Engineer: How does a small binder grip a long, oily stripe of helical surface that is bordered by charged side chains? That is the problem posed by intraflagellar transport protein 20 homolog from Bdelloidea.

The target sequence, possibly one domain of the protein: MVEEALSNFGLFIDDENKIRLIDPERVTDSAELRDECKDFTDNVLEFKKIVDTLIEKTEEYSKQVEVARLKHYNIIS

The starting design, a 75-residue minibinder: NPPGSPSSIAAAMARLIRNFKKIAKAIKKVLRALKAGKGPKEIAKLIRELIRLLKKYGFDDPEVIRVLEKVLKKL

The two are predicted to dock like this:
């Protein structure tokens, strides 16, 4: 989902949902980068949660619509 | 700043965060509309806008898009 955008900047999200450098020798340690990485990680985790909620709720809704349409069809027929 | 510098990476992350927030806003519109009991036409409209934003900002994970488009077909 977001992994392709991260790879363009030499970053990826590992199995523990931590941002890792693809090539750590290219990035020098800096307080600005550390702060931004923490903020980014927090935002990515929240984003993943809201996407999961979206998928769950939209799938539930589509099932409700399908059921309602089947009931409507049976009433008409 | 040169590509790959810490300052350049920090700026890119800030831009990605701004794009996340725009997409999250569109997601919340869908979720609020679902909670409000909006009809399939309104939900479909909001989902189509969400798909557009996902593609625009490069967050169009094939699995996420597949689920959203499958939902649109049922609406």
């Amino acid at each position: 989902m977001v992994e392709e955008a991260l790879s363009n900047f030499g970053l990826f999200i590992d199995d523990e949902n931590k941002i890792r450098l693809i090539d750590p020798e290219r990035v020098t340690d800096s307080a600005e980068l550390r702060d931004e990485c923490k903020d980014f990680t927090d935002n990515v985790l929240e984003f993943k949660k809201i996407v999961d909620t979206l998928i769950e709720k939209t799938e539930e809704y589509s099932k409700q619509v399908e059921v309602a349409r089947l009931k409507h069809y049976n009433i008409i027929s | 700043n040169p590509p790959g510098s810490p300052s350049s990476i920090a700026a890119a992350m800030a831009r990605l965060i701004r794009n996340f927030k725009k997409i999250a806003k569109a997601i919340k519109k869908v979720l609020r509309a679902l909670k409000a009991g909006k009809g399939p036409k309104e939900i479909a409209k909001l989902i189509r806008e969400l798909i557009r934003l996902l593609k625009k900002y490069g967050f169009d994970d094939p699995e996420v898009i597949r689920v959203l488009e499958k939902v649109l077909k049922k609406l």

Analyst: The binder's first helix follows the stripe across target Phe40, Phe47 and Leu54, while its third reaches toward target Glu59 and Arg69. All structures and binding effects here are computed predictions, not measurements. Each trial edits the best binder so far, called the parent, and the residues that an edited position touches are always the target's.

Engineer: What does I23M+L31W do? In the first helix, binder Ile23 rests on target Phe47, and Leu31 on Thr53 and Lys57.

Analyst: It scores below the parent. Met23 keeps Phe47, but Trp31 holds only Lys57. The bulky ring may fit poorly, though the methionine could share the blame.

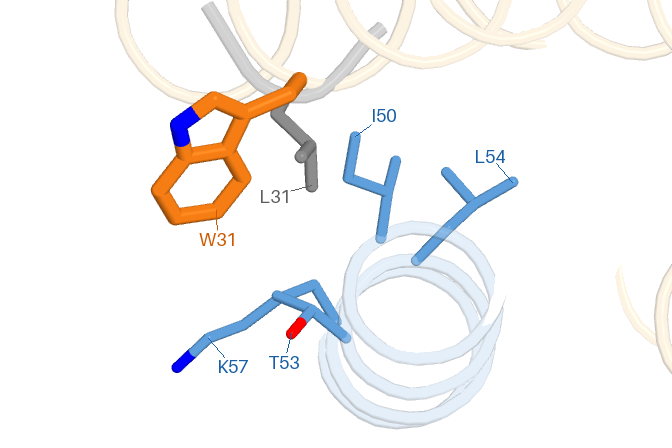
L31W beside target Ile50, Thr53, Leu54 and Lys57, with the old side chain gray, the new one orange and target residues blue. In every panel, a dashed line is a polar contact in that particular model; some don't hold up in repeat predictions, and the text doesn't count them.

Engineer: And L31A+L34E? Binder Leu31 meets Thr53 and Lys57, and Leu34, a turn along, meets Lys57 and Tyr61.

Analyst: Predicted affinity falls sharply, and the binder cannot be placed reliably. Shrinking one leucine and charging the other probably strips hydrophobic cover from this stretch of target.

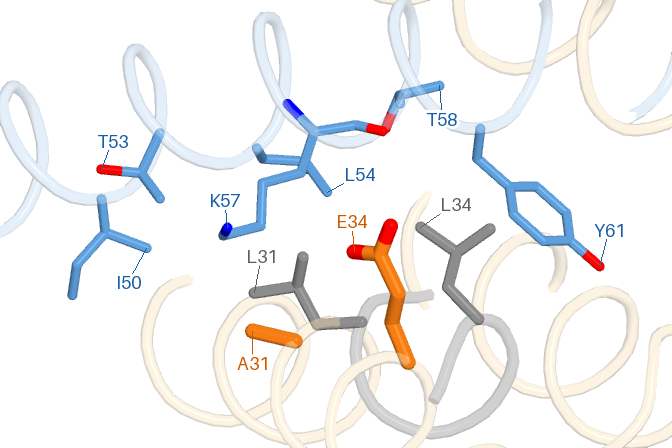
L31A+L34E near target Thr53, Leu54, Lys57 and Tyr61.

Engineer: In F20W+K74Y, binder Phe20 starts among Val2, Phe40, Val44 and Phe47. Lys74, in the third helix, touches Ser62, pairs with Glu66 and has a backbone hydrogen bond to Arg69. What follows?

Analyst: The modelled interface deteriorates. Trp20 keeps its neighbours and adds Asn43, while Tyr74 retains Ser62 and Arg69 but loses the salt bridge. Either that loss or crowding by tryptophan could be responsible.

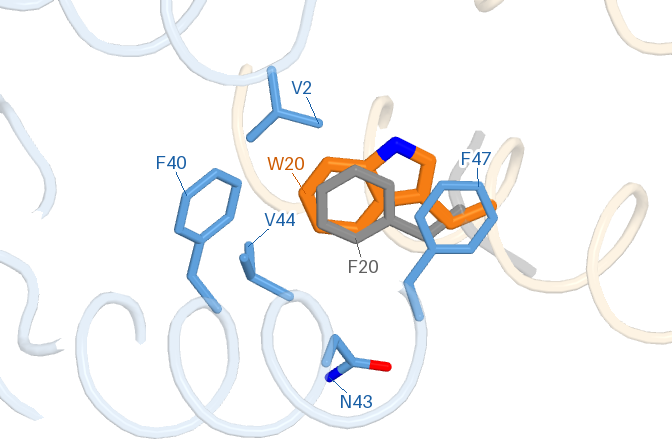
F20W among target Val2, Phe40, Asn43, Val44 and Phe47.

Engineer: What about M13E+D61I? Binder Met13, in the first helix, lies against Leu11, Glu36, Cys37 and Phe40, and loop residue Asp61 against Met1.

Analyst: This scores below the parent, with no dependable bound arrangement. A carboxylate in a largely oily pocket beside target Glu36 is a plausible cause, but it is not tested alone.

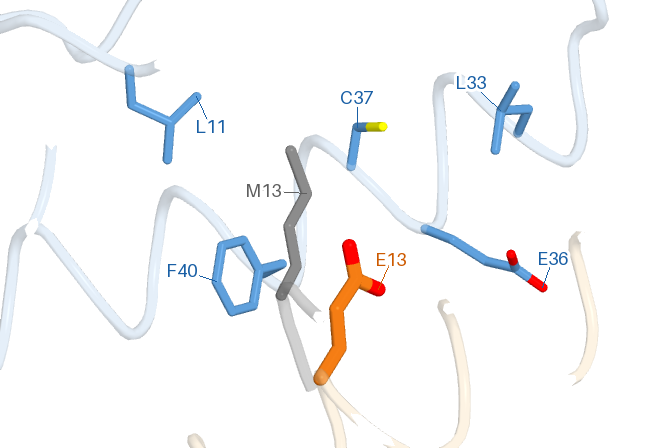
M13E with target Leu11, Glu36, Cys37 and Phe40.

Engineer: G4M+I27T changes a loop glycine with no stable contact and binder Ile27, which sits on Ile50, Val51 and Leu54. How does it fare?

Analyst: Predicted affinity falls, and the placement is too uncertain to read contacts. Threonine is smaller and more polar than isoleucine, so it probably suits that aliphatic patch less well.

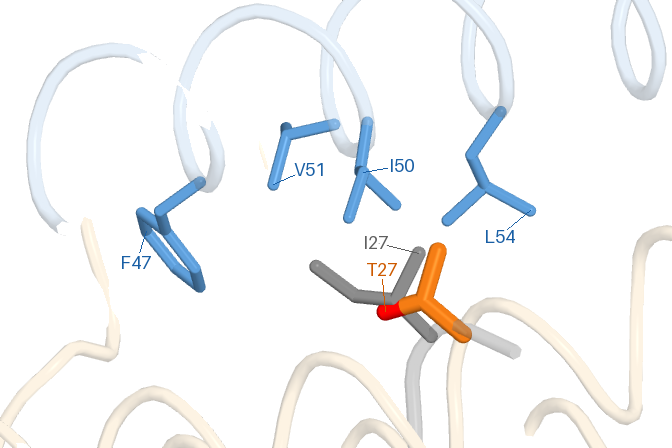
I27T facing target Phe47, Ile50, Val51 and Leu54.

Engineer: And A14R+V67R? Binder Ala14, in the first helix, has no lasting partner, while Val67, in the third, touches Ile55 and Glu59.

Analyst: The modelled interface improves, and this becomes the parent. Arg14 forms salt bridges with Glu32 and Glu36, and Arg67 forms one with Glu59 while still leaning on Ile55. Binder Ser7 also gains a hydrogen bond to Glu32. Complementing the acidic border probably helps, though neither arginine can be credited separately.

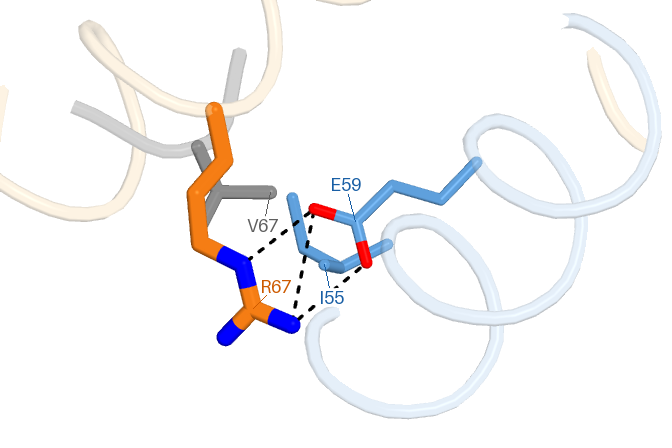
V67R beside target Ile55 and Glu59.

Engineer: What happens with L16R+V71I? Binder Leu16 contacts Phe40, and Val71, in the third helix, contacts Thr58, Glu59 and Ser62.

Analyst: The pair scores below the parent. Arg16 stays on Phe40, Ile71 loses Ser62, and binder Ser7 loses its hydrogen bond. Charge on the oily stripe may be costly, or isoleucine may fit awkwardly.

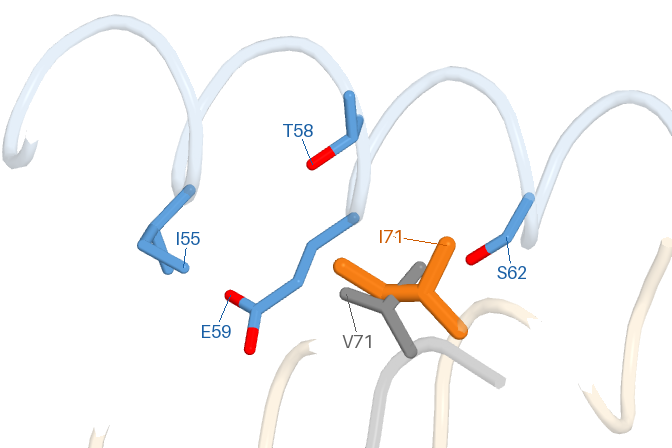
V71I with target Ile55, Thr58, Glu59 and Ser62.

Engineer: How about F20Y+L68V? Binder Phe20 now touches Phe40, Asn43, Val44 and Phe47, and Leu68, in the third helix, touches Ile55.

Analyst: Predicted affinity is about unchanged, so the parent stays. Tyr20 trades Asn43 for Val2, and Val68 only grazes Leu54 and Ile55. An added hydroxyl and a shorter nonpolar side chain seem tolerable together.

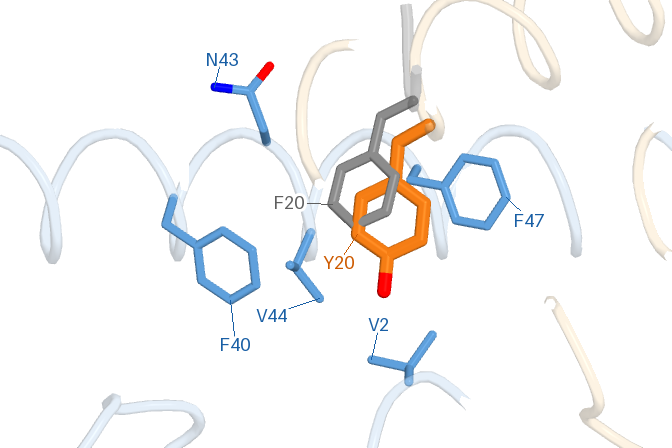
F20Y among target Val2, Phe40, Asn43, Val44 and Phe47.

Engineer: L34I+L50V alters binder Leu34, on Lys57 and Tyr61, and second-helix Leu50, on Leu54. What is the result?

Analyst: Predicted affinity rises, and both edits carry forward. Ile34 keeps its partners and adds Thr58, whereas Val50 hardly reaches Leu54. Isoleucine's branch near the backbone may fill this surface better, although valine could also help the binder's helices settle.

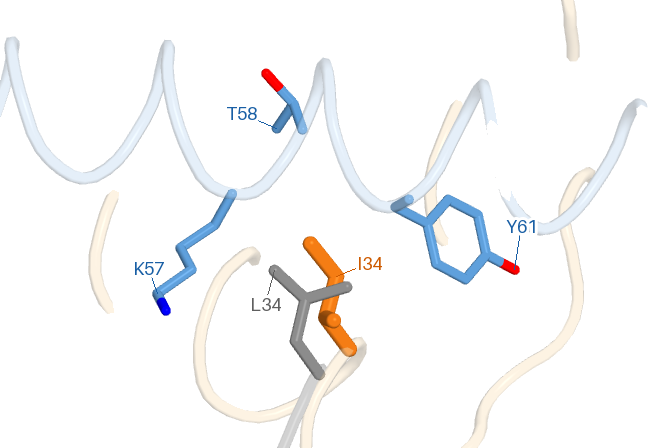
L34I against target Lys57, Thr58 and Tyr61.

Engineer: And D61L+L75R? Binder Asp61 touches Met1. The terminal Leu75 lies on Tyr61, Ser62 and Val65, with a backbone hydrogen bond to Arg69.

Analyst: The modelled interface deteriorates badly. Leu61 still meets Met1, but Arg75 merely brushes Arg69, and binder Lys38 loses its backbone hydrogen bond to target Tyr61. The likely trouble is replacing a hydrophobic anchor with a positive charge near another arginine, though removing the aspartate may matter too.

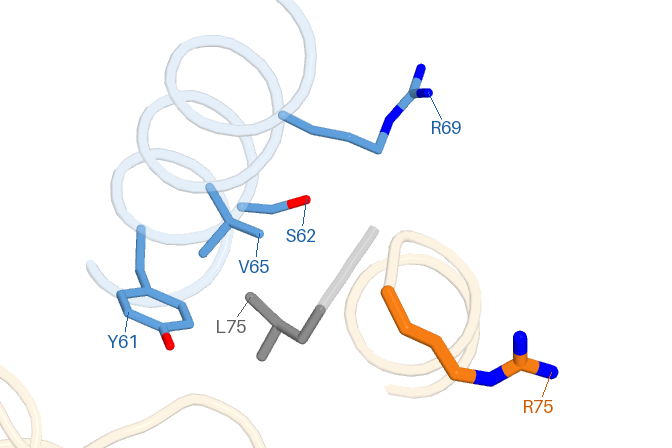
L75R near target Tyr61, Ser62, Val65 and Arg69.

Engineer: What of G39I+R67H? Binder Gly39, in a loop, makes a backbone hydrogen bond to Tyr61, and Arg67 engages Ile55 and Glu59.

Analyst: It scores level with the parent and is not kept. Ile39 scarcely meets Tyr61. His67 lies against Ile55 and Glu59 and hydrogen-bonds to Thr58 and the Ile55 backbone, which may offset the lost salt bridge.

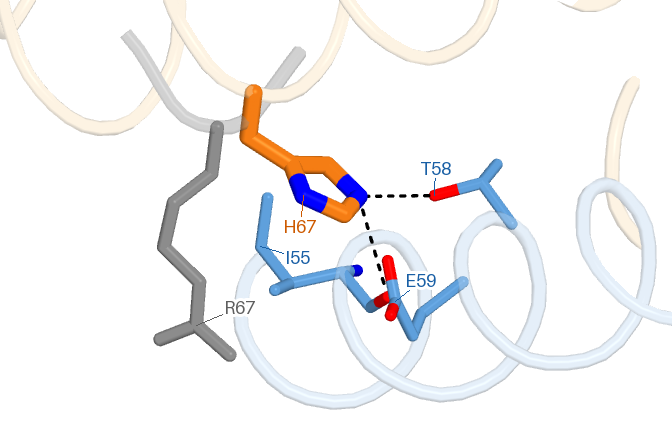
R67H beside target Ile55, Thr58 and Glu59.

Engineer: In F20M+K28F, binder Phe20 begins among Val2, Phe40, Asn43, Val44 and Phe47, while Lys28, on the same helix, just skims Ile50. How does that compare?

Analyst: It scores above the parent and replaces it. Met20 keeps all those partners except Val2, and Phe28 settles onto Ile50. Flexible methionine may fit better between the target's rings, or the added cover on Ile50 may help; this trial cannot separate them.

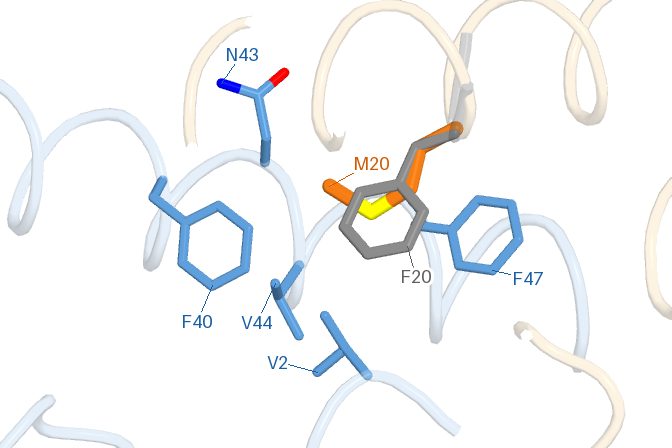
F20M among target Val2, Phe40, Asn43, Val44 and Phe47.

Engineer: And I9A+A24Q, both in the first helix? Binder Ile9 touches Phe9 and Leu33, and Ala24 touches Ile50.

Analyst: The modelled interface holds steady, and the parent remains. Ala9 makes only faint contact with Phe9, Leu11 and Leu33, while Gln24 spans Phe47 and Ile50. A loss and a gain may cancel, or neither may matter much.

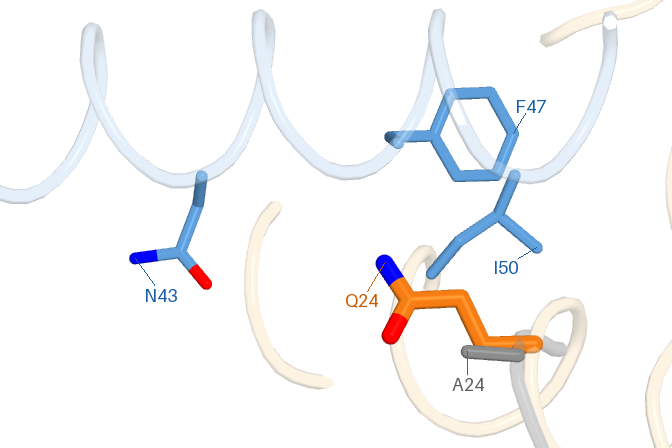
A24Q near target Asn43, Phe47 and Ile50.

Engineer: What does M20L+F59M do? Binder Met20 contacts Phe40, Asn43, Val44 and Phe47, and loop residue Phe59 contacts Met1 and Phe47.

Analyst: Predicted affinity barely moves, and neither edit is adopted. Leu20 retains Val44 and Phe47, and Met59 only Phe47. The thinner contacts do not explain the tie, unless nonpolar cover around Phe47 is enough.

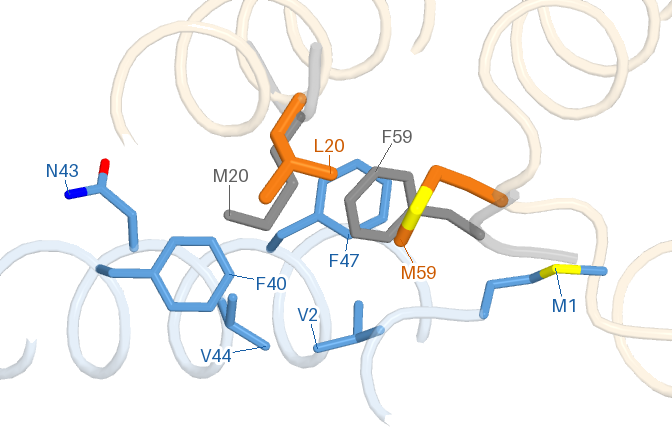
M20L+F59M with target Met1, Phe40, Asn43, Val44 and Phe47.

Engineer: How about I9E+V71S? Binder Ile9 rests on Phe9 and Leu33, and Val71 on Thr58 and Glu59.

Analyst: It ties with the parent, which stays. Glu9 keeps target Phe9, Ser71 keeps Thr58, and binder Lys74 regains its salt bridge with Glu66. Both positions may be exposed enough to accept polar side chains.

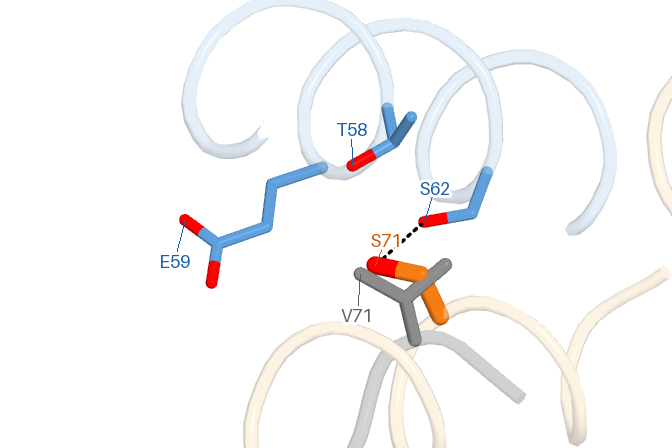
V71S beside target Thr58, Glu59 and Ser62.

Engineer: And F59Y+L68K? Binder Phe59 lies against Met1 and Phe47, and Leu68 against Leu54 and Ile55.

Analyst: Predicted affinity falls steeply, leaving no trustworthy bound structure. Since valine is tolerated at binder position 68, burying lysine's charge is a likelier cause than losing leucine's exact shape. The tyrosine hydroxyl may also contribute.

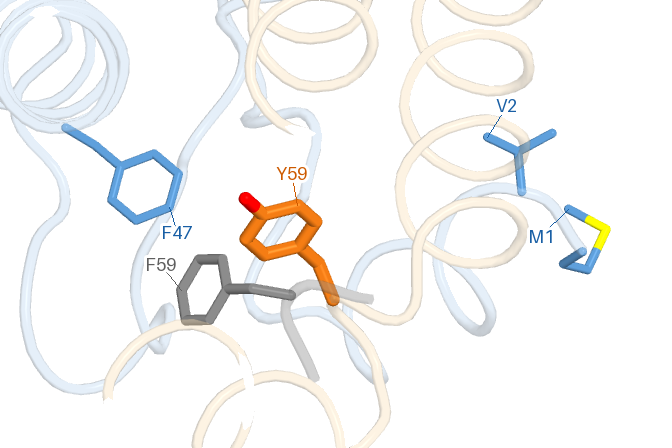
F59Y near target Met1, Val2 and Phe47.

Engineer: What happens with F28D+I34M? Binder Phe28 covers Ile50, and Ile34 now touches Thr58 and Tyr61.

Analyst: The modelled interface is about as good as before, so the parent stands. Asp28 has no persistent contact, while Met34 reaches Lys57, Thr58 and Tyr61. Either the ring at binder position 28 matters little or methionine compensates for it.

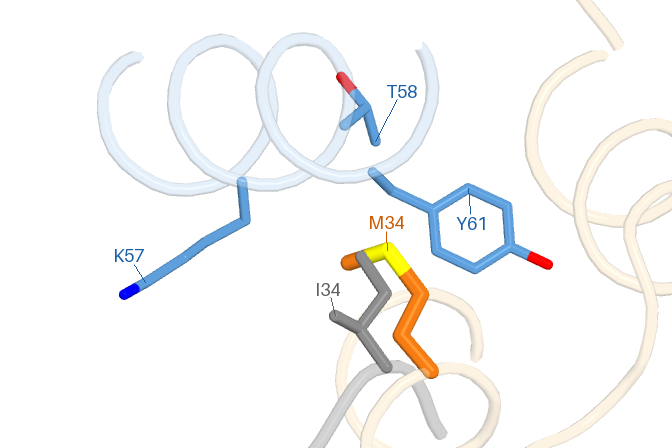
I34M against target Lys57, Thr58 and Tyr61.

Engineer: Which design ranks highest overall?

Analyst: The one carrying A14R+F20M+K28F+L34I+L50V+V67R. It scores far above the start, with a confidently predicted interface.

Its sequence: NPPGSPSSIAAAMRRLIRNMKKIAKAIFKVLRAIKAGKGPKEIAKLIREVIRLLKKYGFDDPEVIRRLEKVLKKL

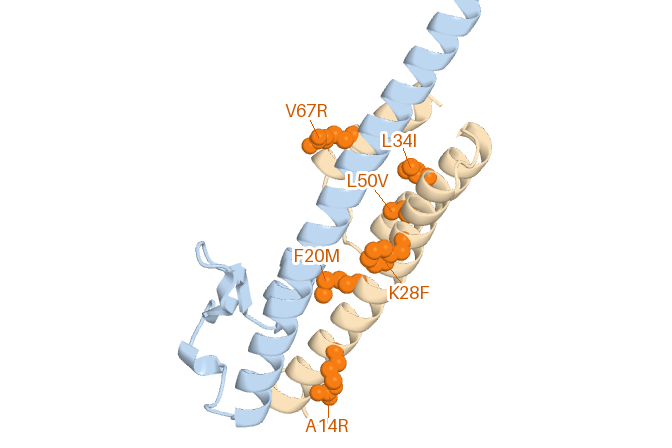
The whole final complex, with the target pale blue, the binder pale orange and side chains that differ from the start as orange spheres.

Engineer: So what does this target want from a binder?

Analyst: The predictions favor a continuous nonpolar face, although paired edits make each position's role an inference. Binder Met13, Leu16, Met20 and Ile27 cover the stripe from target Phe40 to Leu54. Binder Leu31, Ile34, Leu68 and Leu75 extend that cover to target Tyr61 and Val65. Methionine or leucine serves at binder position 20, and isoleucine or methionine at 34.

Along the border, the predictions favor polar partners: binder Arg14 for target Glu36, and arginine or histidine at binder position 67 near target Glu59. Binder positions 9, 28 and 71 appear to accept polar residues. Be wary of tryptophan at 20 or 31, alanine at 31, threonine at 27 and oily replacements for Asp61. Above all, avoid charge at binder positions 13, 16, 34, 68 and 75, since every variant that puts it there scores below its parent.